Mutating a minibinder against CueR

The binder covers a surface of CueR, a bacterial helix-turn-helix transcriptional regulator, that falls into three parts. Near the N-terminus, a helix presents tyrosines among basic side chains. Further on, an arginine stands beside a loop with accessible backbone, and beyond that runs a helix with a partly hydrophobic face. All structures and binding effects described here come from computation, not measurement.

Target sequence: MNIGEAAKLTGLSDKTLRYYESIGLVSAKRSSNGYRLYTDKQIDELHFLASARQTGFTLDECKALLALLRDTNRHSRDVKAFVTDKLTKLDSQIAALSKMKQSLEQLSSRCNDNDDSQCAIIEGLSSNTLCSKEENNE

Starting binder, 89 residues in three helices: HHEQEELKKIIKQLIKKAMKMLQEVKKKAKESGAEELVRDKAQELMMAKIKAQQSDSPEEMKILIVQLQQLIKKLQELLEFFEEEEEED

The binder's second helix spans the site. Its L37 rests on target T16, Y19 and Y20, its E36 and D40 pair with target R53, and its M47, I50 and Q54 follow the target helix from Q93 to M100. The binder's third helix and acidic tail lie around target K15, R18 and Y19. Each step mutates the current lead, the best binder so far.

The first step combines K12Q, I50V and Q54N. Binder K12, in the first helix, has no stable partner on CueR, while I50 touches target A96 and M100, and Q54 lies against A96 and K99, hydrogen bonding to the A96 backbone. The set is predicted to strengthen binding, and all three mutations are carried forward. V50 keeps the same neighbours, and N54 retains the bond to A96 while its own backbone bonds to K99. Further away, binder R39 now engages target R53 and F57. Shorter side chains may let the helix settle better, but no single mutation can take the credit.

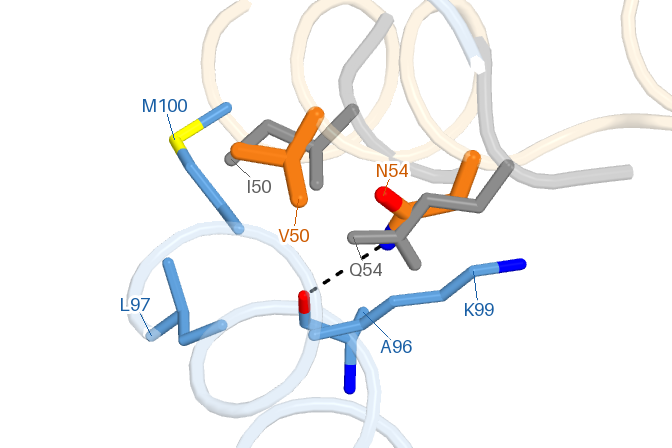
Q54N and I50V, with old side chains in gray, new ones in orange, and target A96, L97, K99 and M100 in blue. These views use one predicted model apiece and draw its polar contacts as dashes; the text follows the consensus of the predictions, so the two can differ.

Next come E36Y, E86D and D89G. Binder E36 bonds to target Y20 and R53. In the tail, E86 forms salt bridges with target K15 and R18, and D89 with target R18 and R36. The modelled interface deteriorates sharply. Y36 leans on target L12 and R53 but cannot form a salt bridge, and neither new tail residue holds a contact. Lost charge pairing with this basic surface is the likely cause.

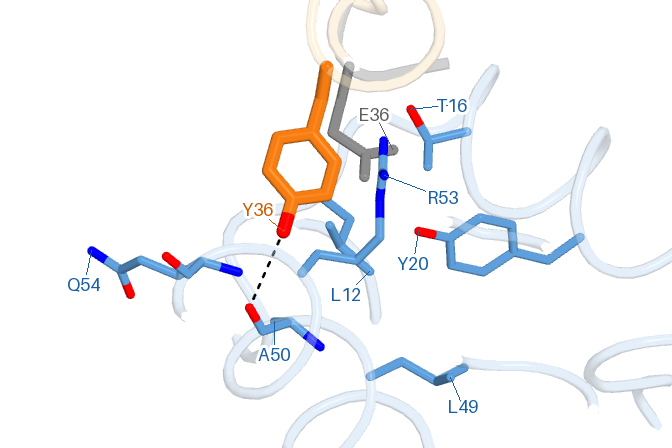
E36Y among target L12, Y20, R53 and Q54.

Another step joins E36P with F81N and E87M. Besides the glutamate that binds target Y20 and R53, this replaces a third-helix ring lying on target K15, R18 and Y19, and a tail residue whose backbone bonds to R18. The variant is expected to be a far weaker binder. It cannot be placed reliably on CueR, so its contacts are unknown. Proline could disturb the second helix, and asparagine offers little of the ring's packing surface.

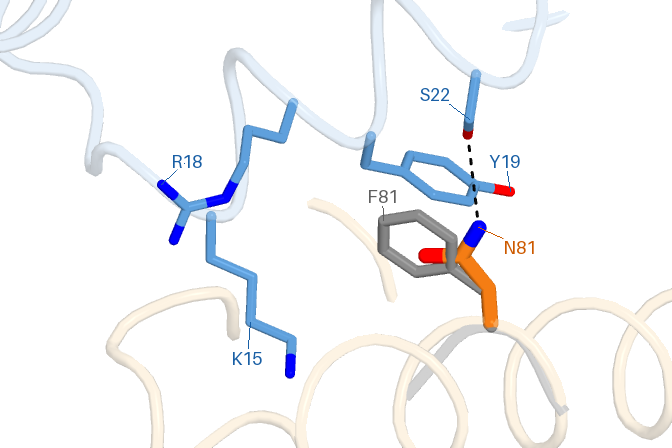
F81N with target K15, R18, Y19 and S22.

R39Q changes a second-helix arginine that lies against target R53, despite their like charges, and hydrogen bonds to the backbone of R53 and F57. This is predicted to weaken binding. Q39 finds no lasting partner, and binder E86 also loses its salt bridges. Glutamine probably lacks the reach to serve the same backbone carbonyls.

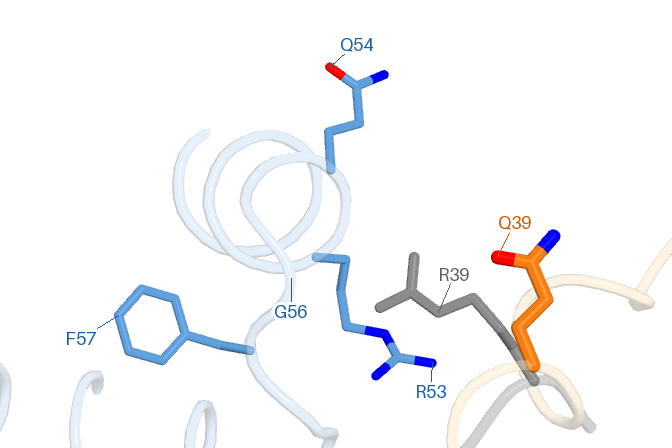
R39Q beside target R53, Q54, G56 and F57.

Q4M alters a residue early in the first helix that makes no consistent contact with CueR. Predicted binding is essentially unchanged, and the current lead stays. The methionine also remains unengaged, which would explain the indifference.

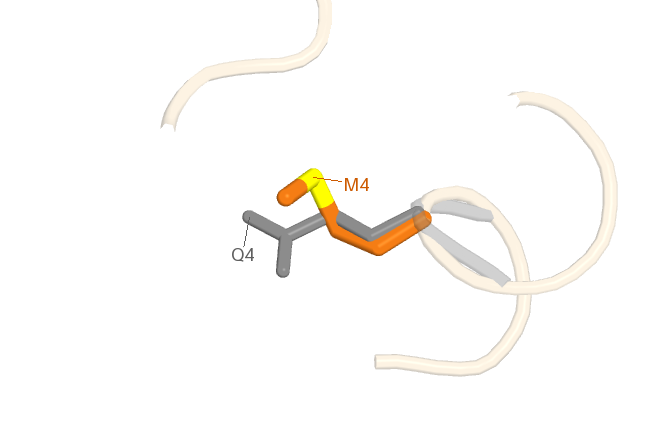
Q4M, with the old binder overlaid on the new pose and no target residue near enough to draw.

R39F puts an aromatic ring in place of the arginine that bonds to the backbone of target R53 and F57. The modelled interface deteriorates. F39 makes no stable contact, and its side chain cannot donate hydrogen bonds. Taken with the glutamine result, this suggests that the site needs length and hydrogen bond donors together.

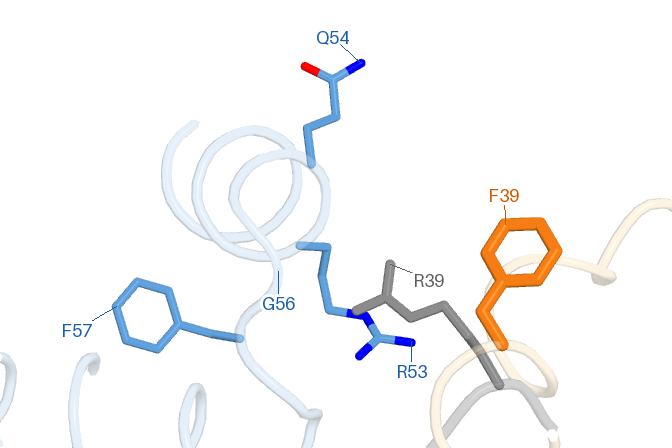
R39F next to target R53, Q54, G56 and F57.

Midway along the second helix, M47I replaces a methionine resting on target Q93 and L97. The mutation is predicted to weaken binding greatly. I47 touches the same residues, so the local contacts do not explain the drop. However, binder R39 loses its bond to target F57, and binder N54 its bond to target A96. A stiff, beta-branched side chain may seat the whole helix less well than flexible methionine does.

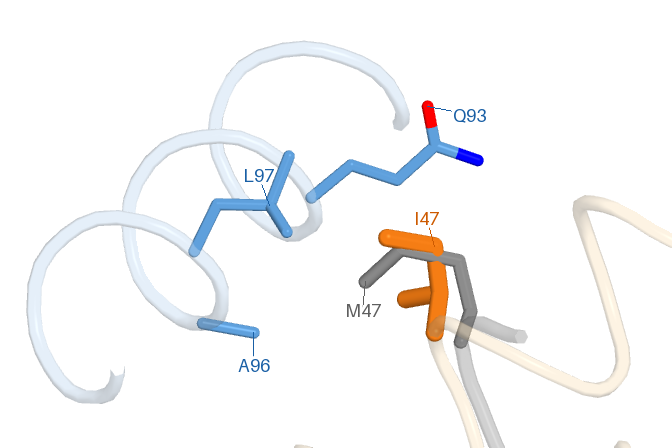
M47I facing target Q93, A96 and L97.

A34L, V50Y and E86S arrive together. Binder A34, at the start of the second helix, touches target K15, V50 sits on target A96 and M100, and E86 pairs with target K15 and R18. A much weaker binder is expected. L34 still meets K15, Y50 trades M100 for K99, and S86 disengages. The binder shifts, and its L37 leaves target T16 and Y20. Added bulk at two closely fitted positions may be displacing it.

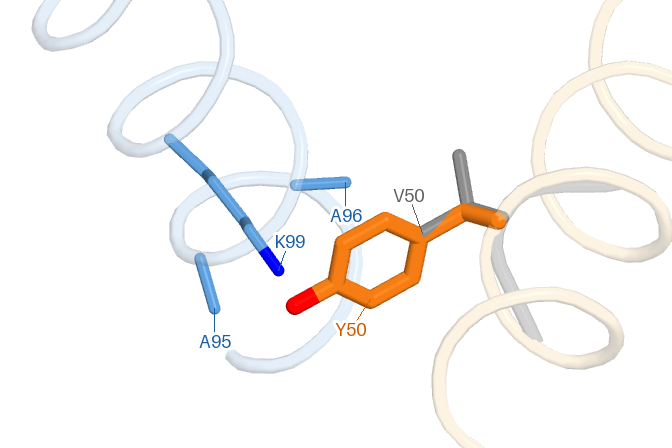
V50Y near target A95, A96 and K99, with the old binder overlaid on the new pose.

The next step makes R39L, V50D and F81Y. Binder R39 bonds to the backbone of target R53 and F57, V50 contacts target A96 and M100, and F81 covers target K15, R18 and Y19. Binding is predicted to weaken. D50 gains a salt bridge to target K99, and Y81 adds hydrogen bonds to K15 and Y19, but L39 only grazes R53, and binder N54 loses its hold on A96 and K99. The new polar contacts apparently fail to repay those losses.

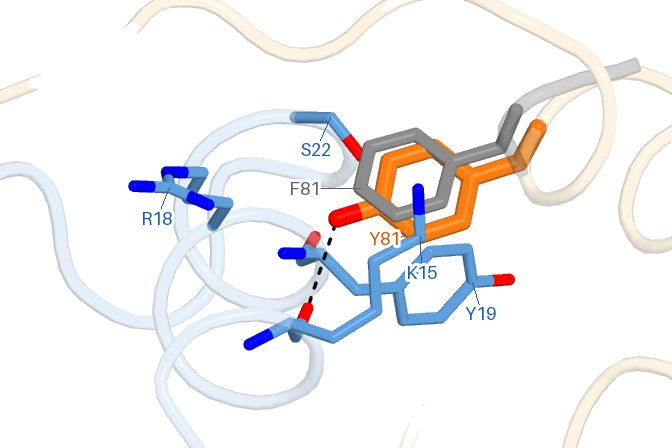
F81Y against target K15, R18, Y19 and S22.

K8N changes a first-helix lysine that has no steady partner in the current lead. The modelled interface is about as good as before, and the mutation is not kept. N8 likewise makes no lasting contact, so the swap probably matters little to CueR.

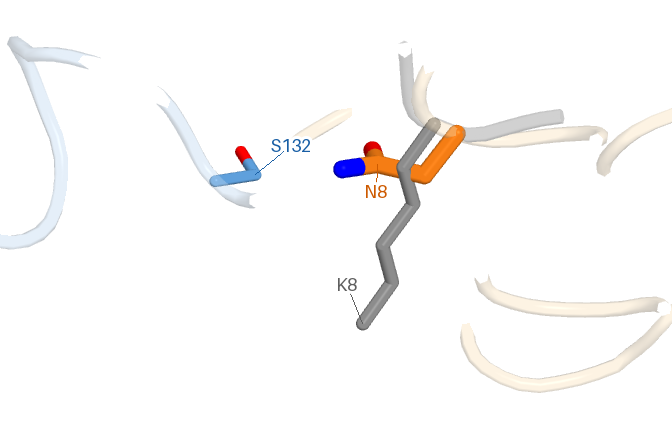
K8N with target S132.

E36Q, L37F and Q53S all fall in the second helix. Binder E36 bonds to target Y20 and R53, L37 fits against target T16, Y19 and Y20, and binder Q53 touches target L130. The combination is predicted to weaken binding severely, and no trustworthy arrangement of the complex emerges. Neutralizing the acid while enlarging its neighbour could spoil the fit around Y20, though the individual effects cannot be separated.

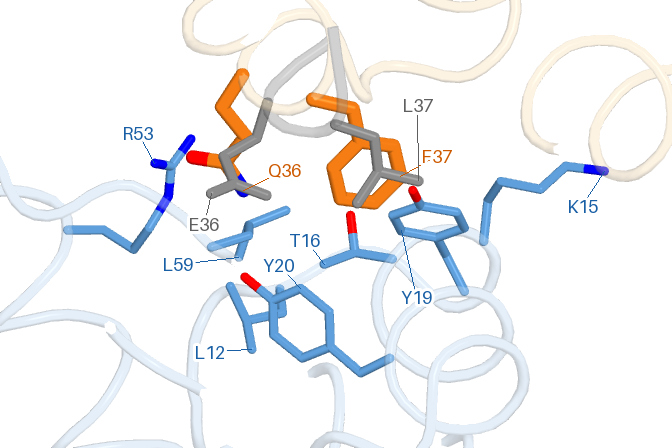
L37F and E36Q with target T16, Y19, Y20 and R53.

In the loop after the second helix, S55L replaces a serine with no regular contact on CueR. Expected binding stays about level, and the current lead stands. The leucine finds nothing to pack against, so its extra hydrophobic surface presumably goes unused.

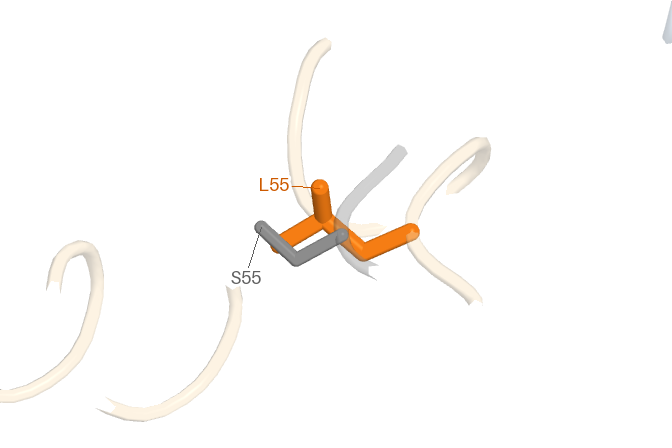
S55L, with no target residue close enough to show.

Q53T, S55T and E86Q change the glutamine touching target L130, the same free loop serine, and the tail glutamate paired with target K15 and R18. Little change in binding is predicted, and none is retained. T53 only brushes target M100, and Q86 scarcely reaches R18. Binder E87 gains a salt bridge to target R36, which suggests that neighbouring tail acids can cover for one another.

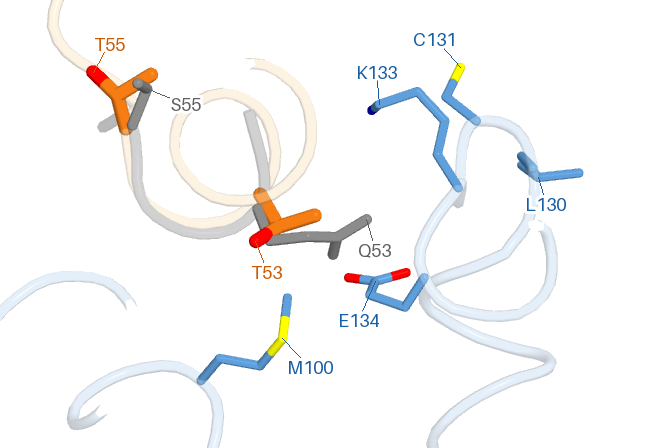
Q53T and S55T near target M100, L130, C131 and E134.

D56E lengthens a binder loop acid that sits near the like-charged target E134. The modelled interface neither improves nor deteriorates appreciably, so the aspartate stays. E56 has no persistent contact, and any repulsion it relieves was probably minor.

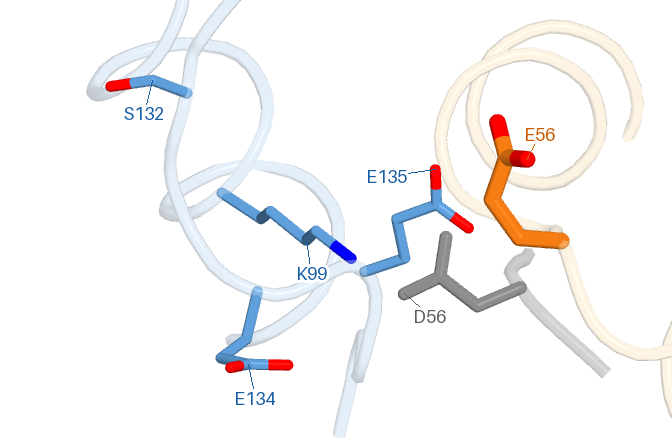
D56E with target K99, S132, E134 and E135.

Q53F acts near the end of the binder's second helix, where the glutamine touches target L130. This variant is expected to be a stronger binder and becomes the current lead. F53 lies against target M100, S103 and L104, while binder N54 gains packing and a hydrogen bond to the backbone of M100. The ring plausibly buries a hydrophobic patch that glutamine did not use and threonine hardly reached.

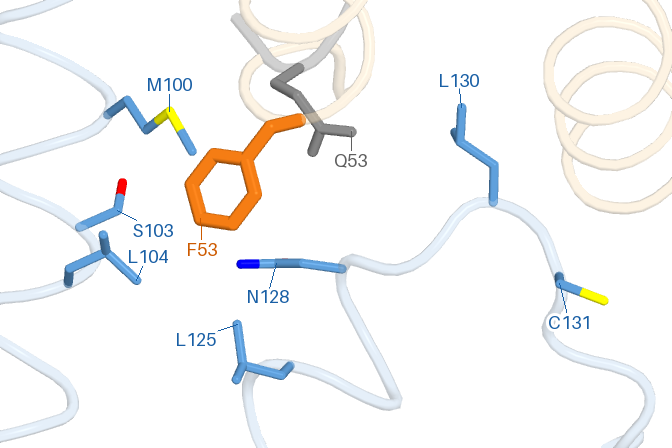
Q53F among target M100, S103, L104 and L130.

K9E, N54F and E84Y follow. Binder K9, in the first helix, has no stable partner, N54 bonds to the backbone of target A96 and M100, and E84 in the tail just grazes target K15. The modelled interface deteriorates greatly. E9 stays free, and the backbone of Y84 bonds to K15. F54 contacts target K99, M100 and S103 without the asparagine's hydrogen bonds, and binder F53 loses M100 and L104. The adjacent rings may be competing for one patch.

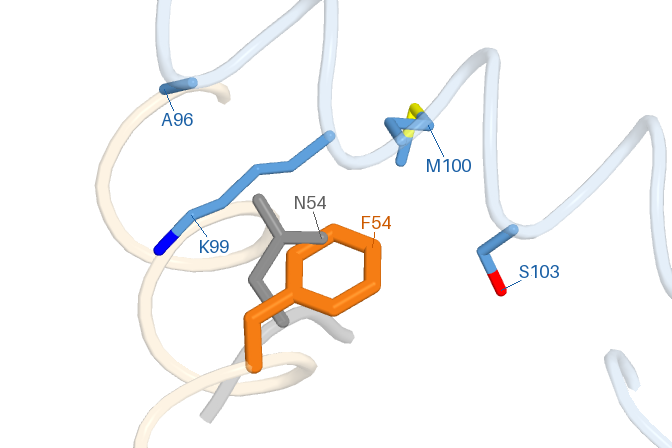
N54F beside target A96, K99, M100 and S103.

Q12W, V50F and E84V replace an unengaged first-helix glutamine, the valine now nestled against target A96, L97 and M100, and the glutamate skimming target K15. They are predicted to weaken binding by a wide margin. W12 and V84 make no lasting contacts. F50 keeps L97 and M100, but binder F53 leaves target S103 and L104, and N54 loses its bond to M100. As with tyrosine, a ring at position 50 may prop the helix away, although neither was tried alone.

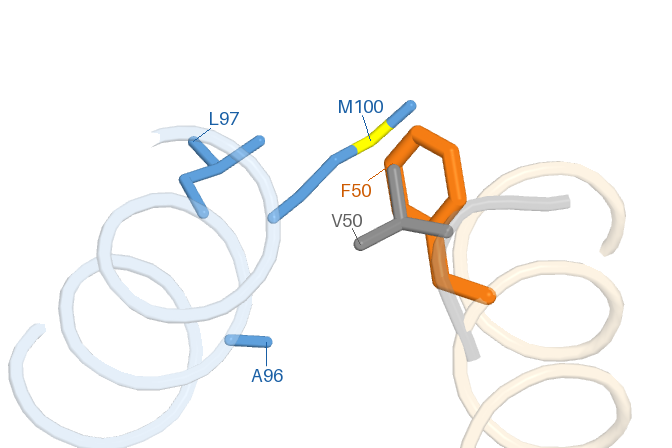
V50F against target A96, L97 and M100.

E5K reverses the charge of a first-helix residue with no consistent target contact. Predicted binding holds steady, and the mutation is not adopted. K5 is also unpaired, so charge here seems to matter little.

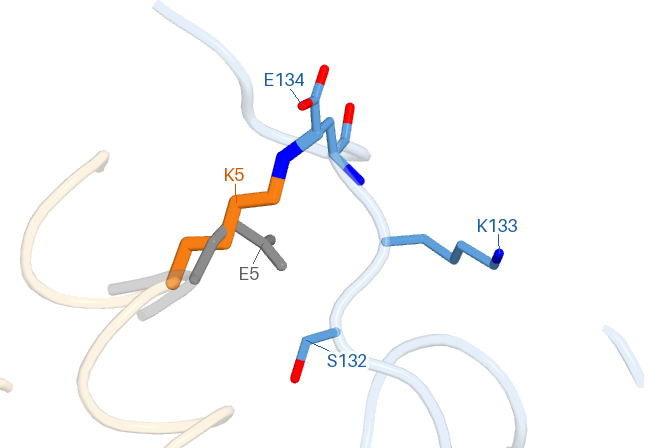
E5K with target S132, K133 and E134.

The best design overall carries K12Q, I50V, Q53F and Q54N, and is expected to be a far stronger binder than the starting one.

Final binder: HHEQEELKKIIQQLIKKAMKMLQEVKKKAKESGAEELVRDKAQELMMAKVKAFNSDSPEEMKILIVQLQQLIKKLQELLEFFEEEEEED

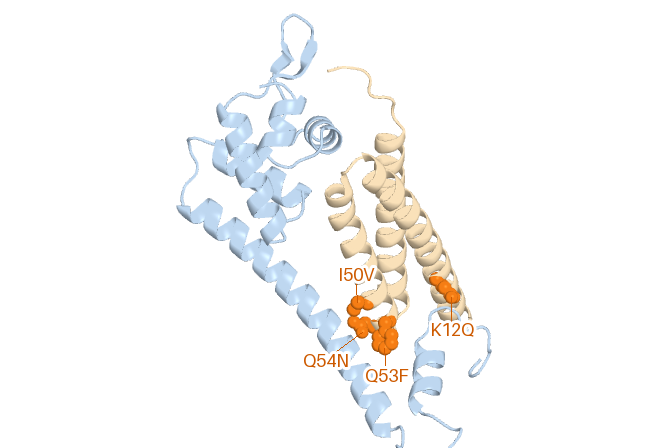
The final complex, with CueR in pale blue, the binder in pale orange, and side chains that differ from the start as orange spheres.

Against this surface, the predictions favor a long helix with different chemistry at its two ends. At one end, binder E36 and D40 supply acids for target R53, L37 fits against the target's tyrosines, and R39 reaches the target backbone as none of its tested replacements does. Toward the other end, they favor flexible methionine at 47, a small hydrophobic residue at 50, phenylalanine at 53 to cover target M100 and L104, and a short hydrogen bond donor at 54. An aromatic residue at 81 and an acidic tail complete the interface around target K15 and R18. The preferences at 39, 47 and 53 rest on single mutations, while the others are inferred from contacts and combined changes.

The predictions argue against isoleucine at 47, large rings at 50 or 54, disturbing the binder's E36 and L37, and stripping several salt bridges at once. Changes confined to the unengaged positions tried in the first helix or the loop after the second bring no predicted gain.